# An antibody Fv against the Polynucleobacter protein A8O14_11255

A tryptophan sits in a loop near the C-terminus of A8O14_11255, a UPF0235 protein from Polynucleobacter. Together with a neighbouring proline-bearing turn and a run of polar strand residues, it formed the site for an antibody Fv, which was mutated stepwise from the running best. All structures and outcomes here were computed, and none was measured at the bench.

Target: MTPIWLKQTPTGIVLNLHCQPGAKQTKVVGLHDGCLKISLQAPAIENRANEFLLAWLSKQLKIPQKQIQFISGQNSRIKRLEIWSPISPEQIVQQLKP

Starting Fv: VH: QVQLVQSGAEVRKPGASTKVSCKASGYTLTNDRSHWVRQAPGQGLEWMGIINTNNGQTTYAQKLQGRVTMTRDTSTSTVYMELSSLRSEDTAVYYCARYDLGDYDDDLLRQYWGQGTLVTVSS VL: QSVLTQPSSVSGTPGQRVTISCSGSSSNIADGNVNWYQQLPGTAPKLLIYGNNNRQSGVPDRFSGSKSGTSASLAISGLQSEDEADYYCAAFIENIGDMVFGGGTKLTVL

Predicted complex (target, then binder):
């Protein structure tokens, strides 16, 4: 079953995330309002938190960072990202599991 | 109803450039991704690249790297594909295809295709 | 030679089930997502299937996609004369640098 926070597209995957910067460690926390909740060990400063999130996702999913792009939410805790990759929903779930 | 209208057919000489436009009407595109796909006469489809119309980021087919540029004008809901250093093998119909990513709770993926633009490269 | 290999043609009679294959490799199909496009004569392509088996809105249930190993398949059940078209598979190569199309399959309804 495809998770509620994940949607396939013709070019890859859309992730719906709820991000909390300023955390002690970076991890997947759970679900929040249909979003995957991620705490970030990064300053609560928009550009730095966003850069950290993209880098962390790139590392977790083993996908070049340039292939992970914002759809919306650069200035919000609710973020929509697009991944331009052949990665499957199953692989994403396996790689992001706490 | 969204309709994508591309610029008209062109005839170009080898070495020239062409710039094809693709305008969305009846719809404000805020979360769309635009592909360009071409089809030489009697041949199959060839992917040229994609542009994120929100931020202008692009990825181009490796075969066309250095010759293709995609841009957008969000105020007119228009995307552009420019191909330089034209060769006879660039003769093709050029299609734009735009996908609306929708909201996270919307299970509909809406796609739109332009009517195609014939670009003929001949000496 | 296309990276994704499709038969050049397939035929069937109304009401039958036909399949169109798309053969690739571990760097595109096995690991990734396959899209299927329909192109009616003289028209732009349209997306039928994305992400291996997701039907685009408005596409009848008689169109279905599947993937196994390095091969993907488009199945059309209850074949109708309106299904006569060219069909293309597409997939991304290992990096998002390129999407690649198969060579296309002409479906003839007899």
């Amino acid at each position: 079953m495809t998770p509620i926070w994940l949607k396939q597209t013709p070019t890859g995957i859309v992730l719906n995330l709820h991000c909390q910067p300023g955390a002690k460690q970076t991890k997947v926390v759970g679900l929040h309002d249909g979003c995957l909740k991620i705490s970030l060990q990064a300053p609560a400063i928009e550009n730095r938190a966003n850069e950290f999130l993209l880098a962390w996702l790139s590392k977790q999913l083993k996908i070049p960072q340039k292939q992970i792009q914002f759809i919306s939410g650069q200035n919000s805790r609710i973020k929509r990202l697009e991944i331009w990759s052949p990665i499957s929903p199953e692989q994403i779930v396996q790689q992001l599991k706490p | 109803q969204v309709q994508l209208v591309q610029s008209g057919a062109e005839v170009r000489k080898p070495g020239a450039s062409t710039k094809v436009s693709c305008k969305a009407s009846g719809y404000t595109l805020t979360n769309d991704r635009s592909h360009w796909v071409r089809q030489a006469p009697g041949q199959g489809l060839e992917w040229m690249g994609i542009i994120n119309t929100n931020n202008g980021q692009t990825t181009y087919a490796q075969k066309l790297q250095g010759r293709v540029t995609m841009t957008r004008d969000t105020s007119t809901s228009t995307v552009y594909m420019e191909l330089s250093s034209l060769r006879s093998e660039d003769t093709a119909v050029y299609y734009c295809a735009r996908y609306d990513l929708g909201d996270y709770d919307d299970d509909l993926l809406r796609q739109y295709w332009g009517q195609g633009t014939l670009v003929t490269v001949s000496s | 030679q296309s990276v994704l290999t499709q038969p050049s043609s397939v035929s069937g009679t109304p009401g039958q089930r036909v399949t169109i294959s798309c053969s690739g490799s571990s760097s595109n199909i096995a690991d990734g997502n396959v899209n299927w496009y329909q192109q009616l004569p003289g028209t732009a392509p349209k997306l039928l299937i994305y992400g291996n088996n997701n039907r685009q809105s408005g596409v009848p249930d008689r169109f279905s996609g599947s993937k196994s190993g390095t091969s993907a398949s488009l199945a059309i059940s209850g074949l109708q004369s309106e299904d006569e078209a060219d069909y293309y598979c597409a997939a991304f190569i290992e990096n998002i640098g390129d999407m690649v199309f198969g060579g296309g399959t002409k479906l003839t309804v007899l």

Numbering is sequential along each chain, with no antibody scheme applied. Binder residues carry VH or VL.

## 1. VH G102→W + VL F92→Y

This variant ranked worse than the start and could not be placed reliably on the target. VH G102, in CDR-H3, had made a backbone hydrogen bond to target R80, while VL F92, in CDR-L3, lay against target T11 and P86. Tryptophan may have strained a loop shape suited to glycine, or the added hydroxyl may have fitted poorly.

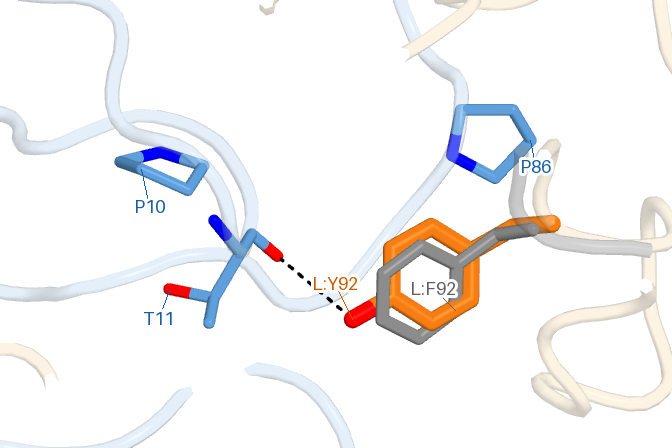
VL F92→Y beside target P10, T11 and P86, with the old side chain gray, the new one orange and the target's residues blue. Only one of the repeated predictions is pictured each time, with dashes for its possible hydrogen bonds; the text follows the consensus of the predictions, so the two can differ.

## 2. VL N35→F + VL G51→L

Predicted affinity decreased, and the pose was uncertain. VL N35, in CDR-L1, had rested on target P10 and hydrogen-bonded to its backbone, which phenylalanine's side chain cannot do. VL G51, in CDR-L2, had only grazed target Q8. Both mutations added bulk beside the same turn, so crowding is a plausible cause.

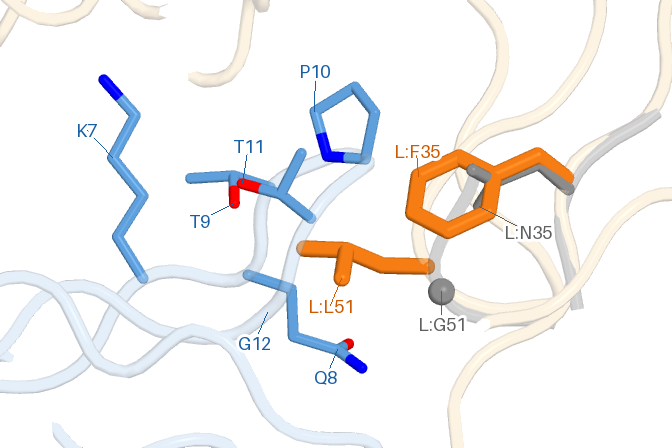
VL N35→F + VL G51→L laid onto the earlier design's pose, with target K7 through G12.

## 3. VL D31→N + VL Y50→Q

The pair ranked worse, again without a dependable pose. VL D31 had merely brushed target P86, I87, S88 and Q91, whereas the framework residue VL Y50 had covered target Q8, T9 and P10. A polar glutamine may suit that surface less well, though the lost charge at VL 31 could also have mattered.

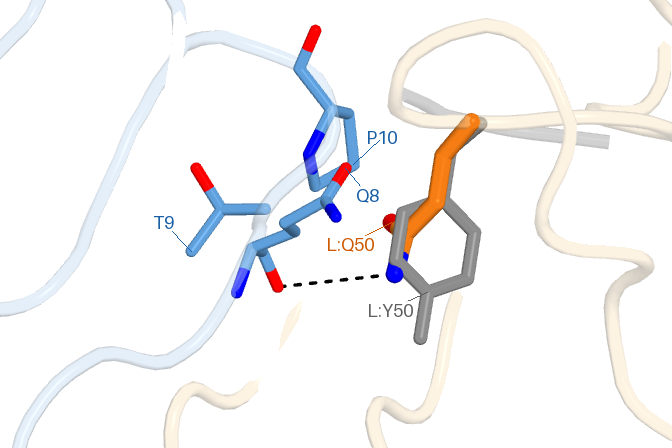
VL Y50→Q next to target Q8, T9 and P10.

## 4. VL G97→R

With this single mutation, predicted affinity increased, and the variant became the running best. The CDR-L3 glycine had scarcely reached target Q67, but arginine hydrogen-bonded to that helix residue. Elsewhere, VH Y104 settled against target R80, and VH D107 gained a backbone hydrogen bond to target K7. These gains apparently outweighed bringing a positive charge close to target K66.

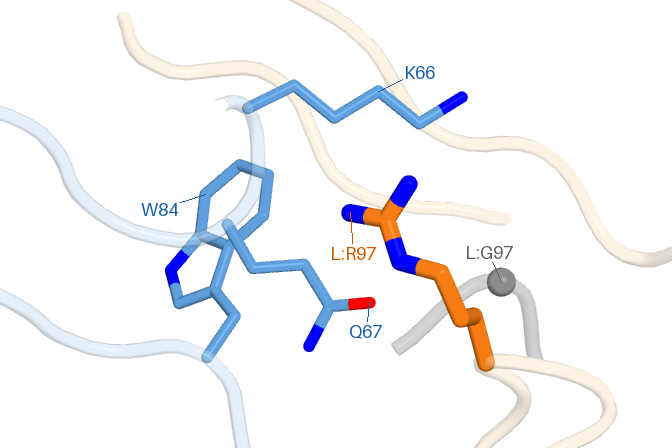
VL G97→R with target K66, Q67 and W84.

## 5. VH Y104→W + VL Y50→M

The ranking was essentially unchanged, so the running best stayed. VH Y104 had touched target I78 and R80 and hydrogen-bonded to the I78 backbone. Tryptophan spread over target W5, L6, K7, V14, N16 and R80 and made a backbone hydrogen bond to K7, while VH D107 lost its own. Methionine kept the tyrosine's packing on target Q8 through P10. The broader footprint brought no net benefit.

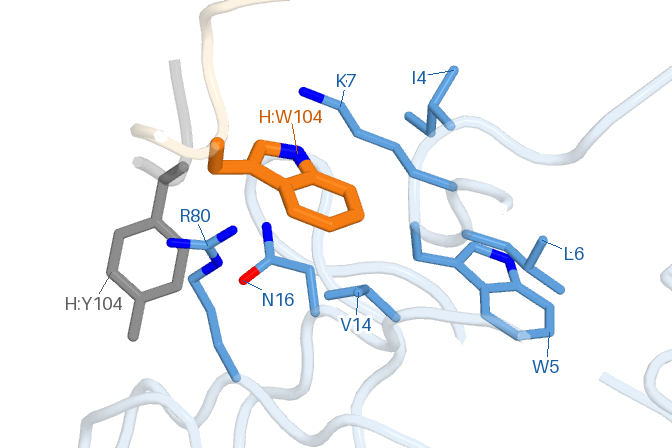
VH Y104→W among target I4, W5, L6, K7, V14, N16 and R80.

## 6. VH Y104→S + VH D105→P

This variant ranked better, and both CDR-H3 mutations were carried forward. Serine gave up the tyrosine's hold on target I78 and only skimmed R80. VH D105 had lacked a stable contact, but proline lay against target N16 and hydrogen-bonded through its backbone to target K7. Proline may have steadied the loop against the strands, although the two mutations were not tested separately.

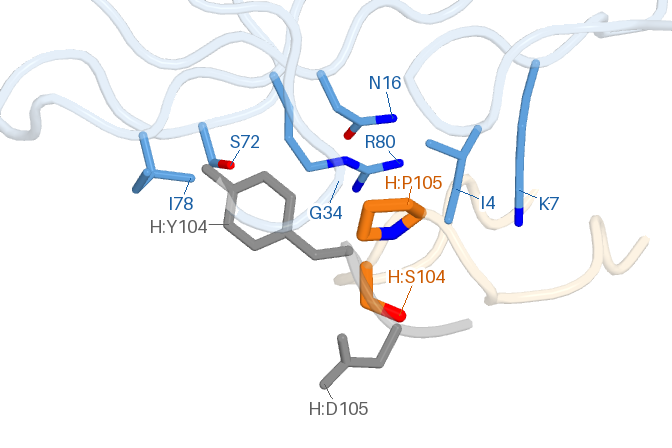
VH Y104→S + VH D105→P with target K7, N16, I78, R80 and nearby residues.

## 7. VH R33→H + VL N35→W

Predicted affinity decreased sharply, and no trustworthy pose emerged. VH R33, in CDR-H1, had packed against target E82 and formed a salt bridge with it, a role for which the shorter, mostly neutral histidine is poorly equipped. Tryptophan replaced the small amide that had bonded to the target P10 backbone. Losing both polar anchors together probably explains the size of the drop.

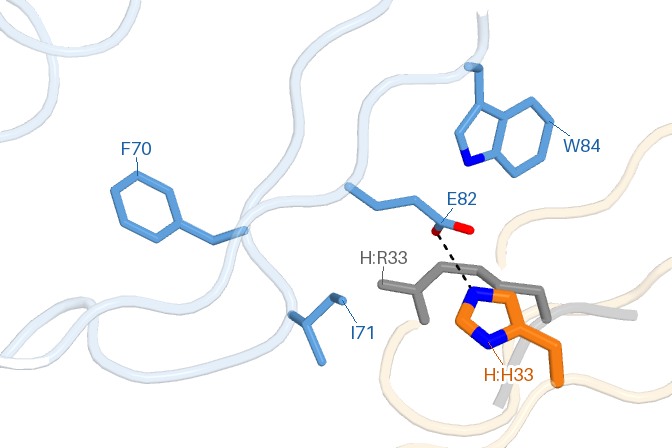
VH R33→H near target F70, I71, E82 and W84.

## 8. VH D103→S + VL N33→I

These mutations ranked better and joined the running best. VH 103 stayed at the fringe of target R80 as either residue. In CDR-L1, VL N33 had by now only a light touch on target Q8, P86 and I87, whereas isoleucine packed against T11 and P86. A branched hydrocarbon suits a threonine methyl and a proline ring, though removing the CDR-H3 charge may also have helped.

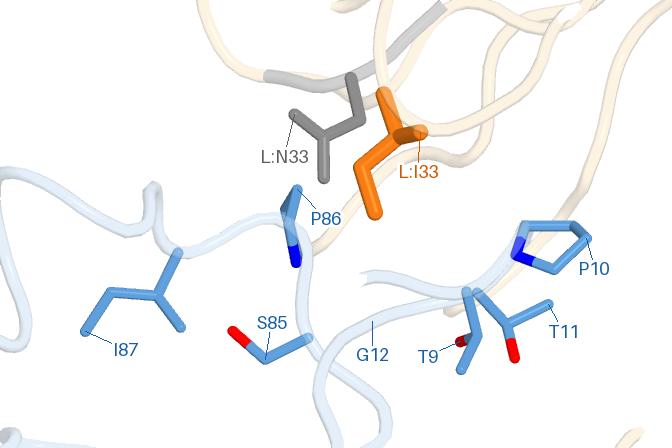
VL N33→I beside target T9 through G12 and S85 through I87.

## 9. VL I33→T + VL Y50→G

Predicted affinity held about level, and neither mutation was kept. Threonine only brushed target P10, S85 and P86, and glycine abandoned the tyrosine's contacts. VH Y99 and VL L47 gained packing on target P10, while VH contacts with target Q69 and E82 thinned. That rearrangement may have compensated, and evidently neither original side chain was indispensable.

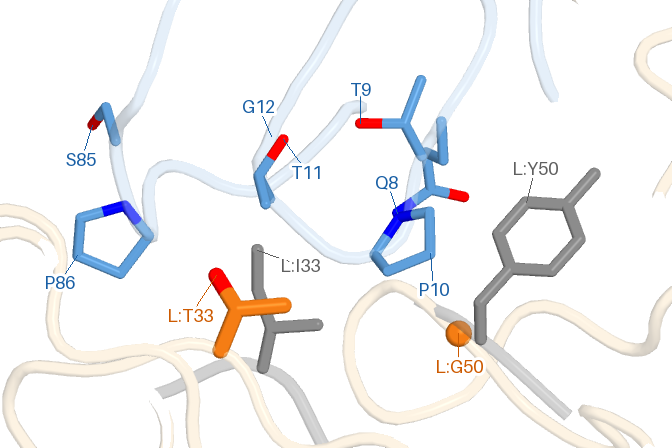
VL I33→T + VL Y50→G with target Q8 through G12, S85 and P86.

## 10. VH S104→R

The variant ranked about the same and was set aside. Serine had grazed target R80, and arginine made similarly faint contact with K7, N16 and R80. Further away, VL R97 gained packing on target W84, while VL F92 lost it on S85. VH 104 seemed tolerant, even of a positive charge near basic residues.

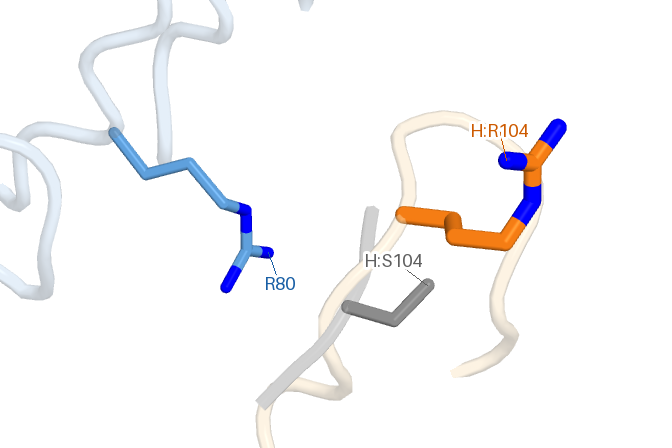
VH S104→R beside target R80.

## 11. VH T59→L + VL F92→H

Here the ranking was far worse. In CDR-H2, leucine packed against target W84, which threonine had hardly touched. Histidine kept only P86 of the phenylalanine's contacts with target T11, S85 and P86. VL I33 also lost target T11, and VL E94 lost P86. The smaller, more polar ring probably loosened this cluster, but leucine cannot be cleared.

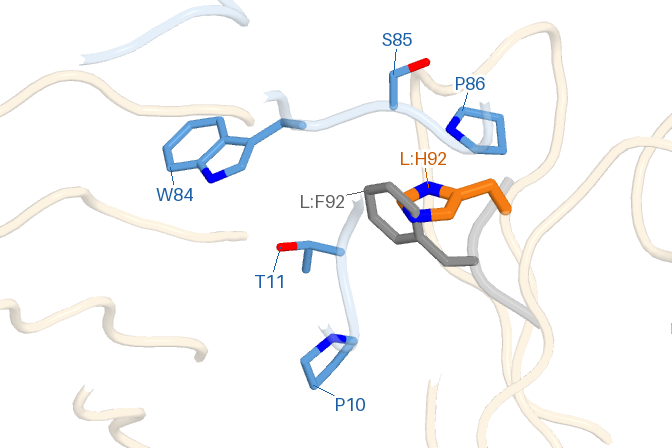
VL F92→H with target P10, T11, W84, S85 and P86.

## 12. VH S104→P + VL N35→F

A large decrease in predicted affinity followed. Proline packed against target R80, which serine had only skimmed, but its neighbour VH P105 lost target N16. Phenylalanine lay on target T9 and P10 without the asparagine's hydrogen bond. Every aromatic tried at VL 35 had now accompanied a loss, suggesting that the amide mattered, though each came with a second mutation.

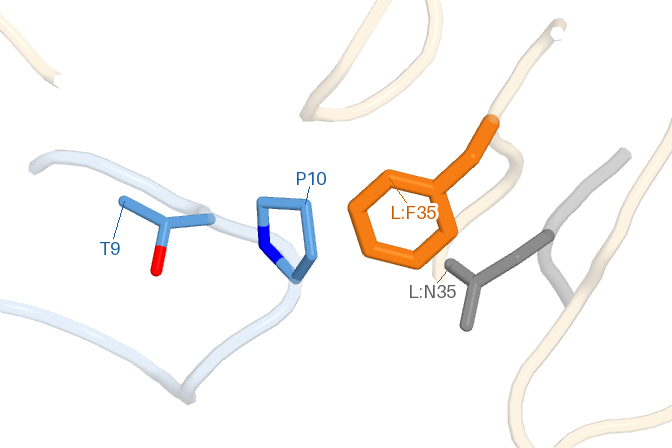
VL N35→F against target T9 and P10.

## 13. VL F92→L

On its own, this mutation ranked worse. Leucine touched the same target residues as phenylalanine, T11, S85 and P86, while VH Y99 gained target P10 and VH Q57 lost Q69. These contacts do not readily explain the loss. Taken with the tyrosine and histidine variants, it suggests that a flat, wholly nonpolar ring fitted best.

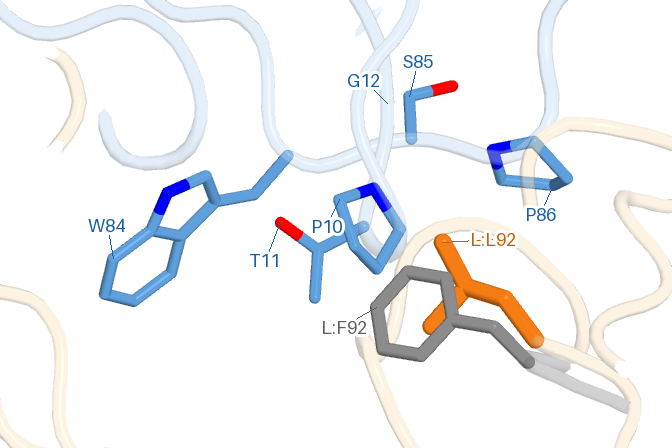
VL F92→L between target P10 through G12 and W84 through P86.

## 14. VH R33→Y + VL Y50→E

Predicted affinity decreased. Tyrosine traded the salt bridge with target E82 for a hydrogen bond to T9. New bonds formed from VH N31 and N52 to target S72 and I71, respectively, but VH I50 came off target W84. Glutamate still covered target Q8 through P10. The missing salt bridge is a likely cause, though a charge against the proline may also have been costly.

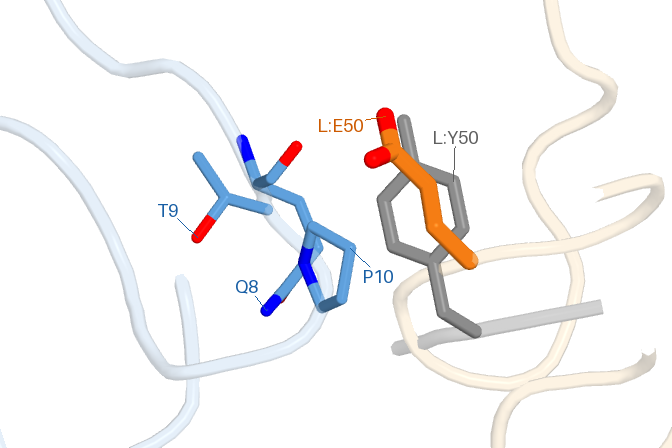
VL Y50→E over target Q8, T9 and P10.

## 15. VH I50→K + VH S103→Q

This combination ranked far worse. Lysine, in CDR-H2, still lay against target W84, and glutamine stayed as peripheral to target R80 as serine had been. VL I33 lost target T11, and VL N54 lost its hydrogen bond to target Q8. The likelier cause is the cost of partly burying a charge where isoleucine had met the indole ring.

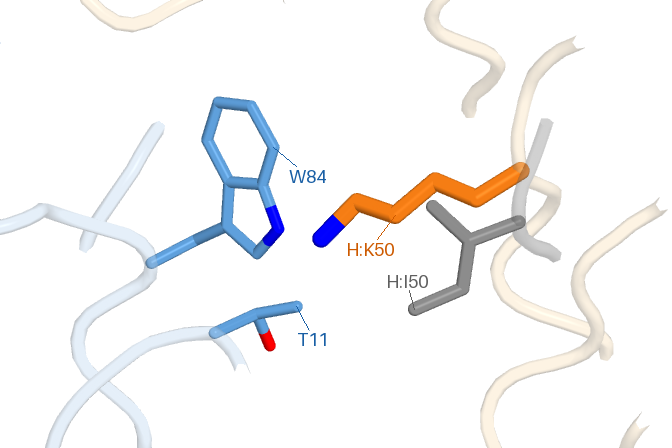
VH I50→K beside target T11 and W84.

## 16. VH N31→D + VL E94→P

Predicted affinity increased, giving a new running best. In CDR-H1, aspartate kept the asparagine's packing on target I71 and added a hydrogen bond to S72 and a salt bridge with R80. In CDR-L3, glutamate had bonded to target Q67 and S85 and touched P86. Proline instead packed against W84 and S85 and reached Q67 through its backbone. VH L101 also gained packing on target V14 and R80.

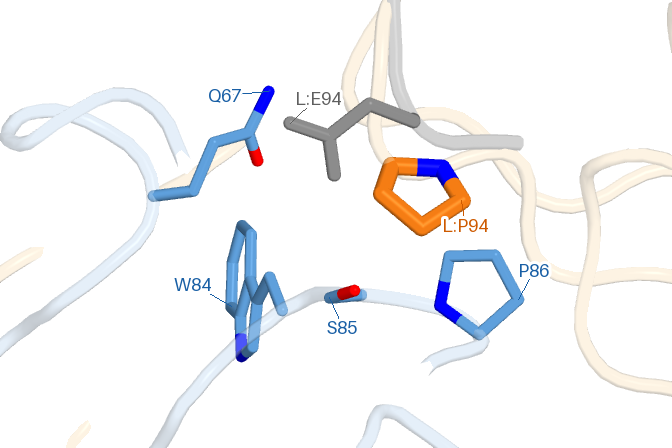
VL E94→P with target Q67, W84, S85 and P86, the old binder laid onto the new pose.

## 17. VH D31→N

The reversion ranked about the same, and aspartate was retained. Asparagine still rested on target I71 but lost the bonds to S72 and R80, while VH Q57 gained a hydrogen bond to target Q69. The salt bridge therefore seemed to add little, which points to VL P94 as the main source of the preceding gain.

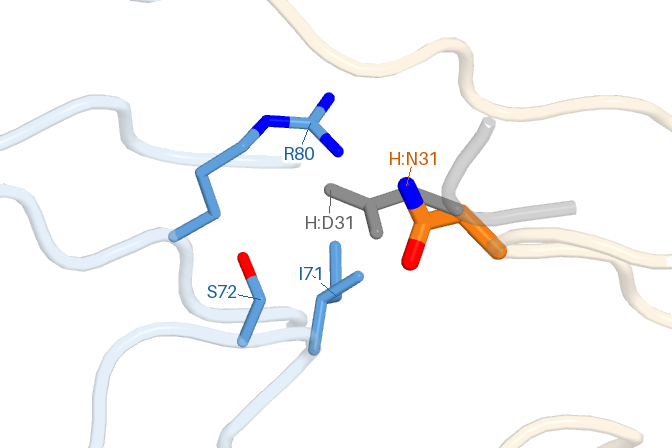
VH D31→N with target I71, S72 and R80.

## 18. VH Y99→T + VH L109→V

Predicted affinity barely moved, and the running best stood. At one end of CDR-H3, threonine gave up the tyrosine's packing on target P10. At the other, valine packed against target K7, where leucine had skimmed Q8 through P10. New contacts from VH D31 to target R80 and from VH P105 to target I4 may have offset the missing ring.

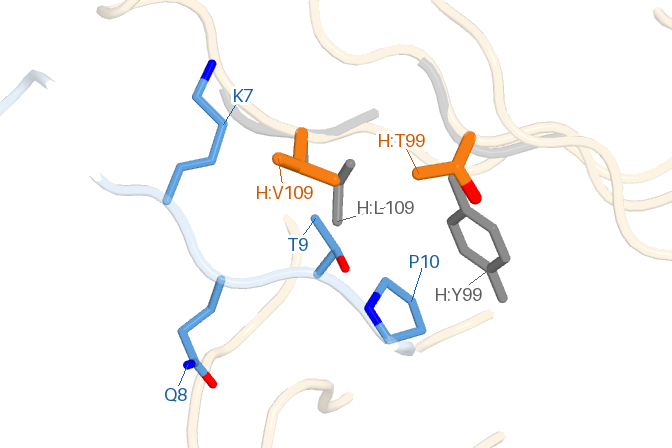
VH Y99→T + VH L109→V beside target K7 through P10.

## The final design and what the target wants

The best design was variant 16, which ranked far better than the start and had a confidently predicted interface. It carried VH N31→D + D103→S + Y104→S + D105→P and VL N33→I + E94→P + G97→R.

Final Fv: VH: QVQLVQSGAEVRKPGASTKVSCKASGYTLTDDRSHWVRQAPGQGLEWMGIINTNNGQTTYAQKLQGRVTMTRDTSTSTVYMELSSLRSEDTAVYYCARYDLGSSPDDLLRQYWGQGTLVTVSS VL: QSVLTQPSSVSGTPGQRVTISCSGSSSNIADGIVNWYQQLPGTAPKLLIYGNNNRQSGVPDRFSGSKSGTSASLAISGLQSEDEADYYCAAFIPNIRDMVFGGGTKLTVL

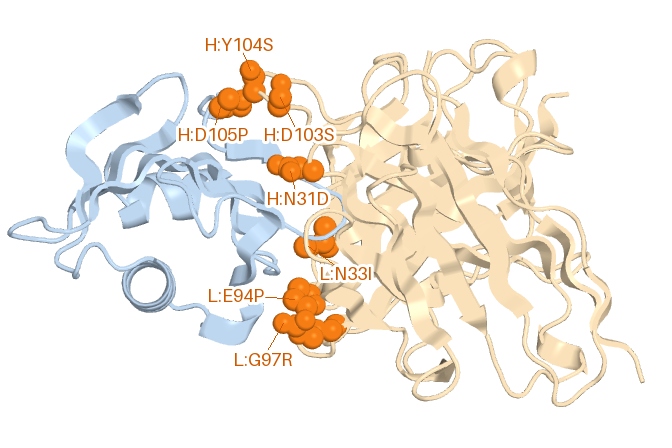
The final complex, with the target pale blue, the binder pale orange and the side chains that differ from the start as orange spheres.

The predictions favored a largely nonpolar surface around target T11, W84 and S85, with phenylalanine at VL 92, proline at VL 94 and isoleucine at VH 50. Isoleucine at VL 33 fitted there too, although threonine was tolerated. Arginine at VL 97 extended the interface toward the helix carrying target K66 and Q67.

They also favored keeping two polar anchors, VH R33 for target E82 and VL N35 for the target P10 backbone, though both were tested only in paired mutations. CDR-H3 ranked best with serines at VH 103 and 104 and proline at VH 105, bonding through its backbone to target K7 and R80. VH 31, VH 99 and VH 104 allowed some latitude, and VL 50 accepted methionine or glycine.

The predictions argued most directly against replacing VL F92. On the evidence of pairs, they also disfavored aromatics at VL 35, lysine at VH 50, tryptophan at VH 102, and glutamine or glutamate at VL 50. Extra contacts alone did not ensure a higher predicted affinity.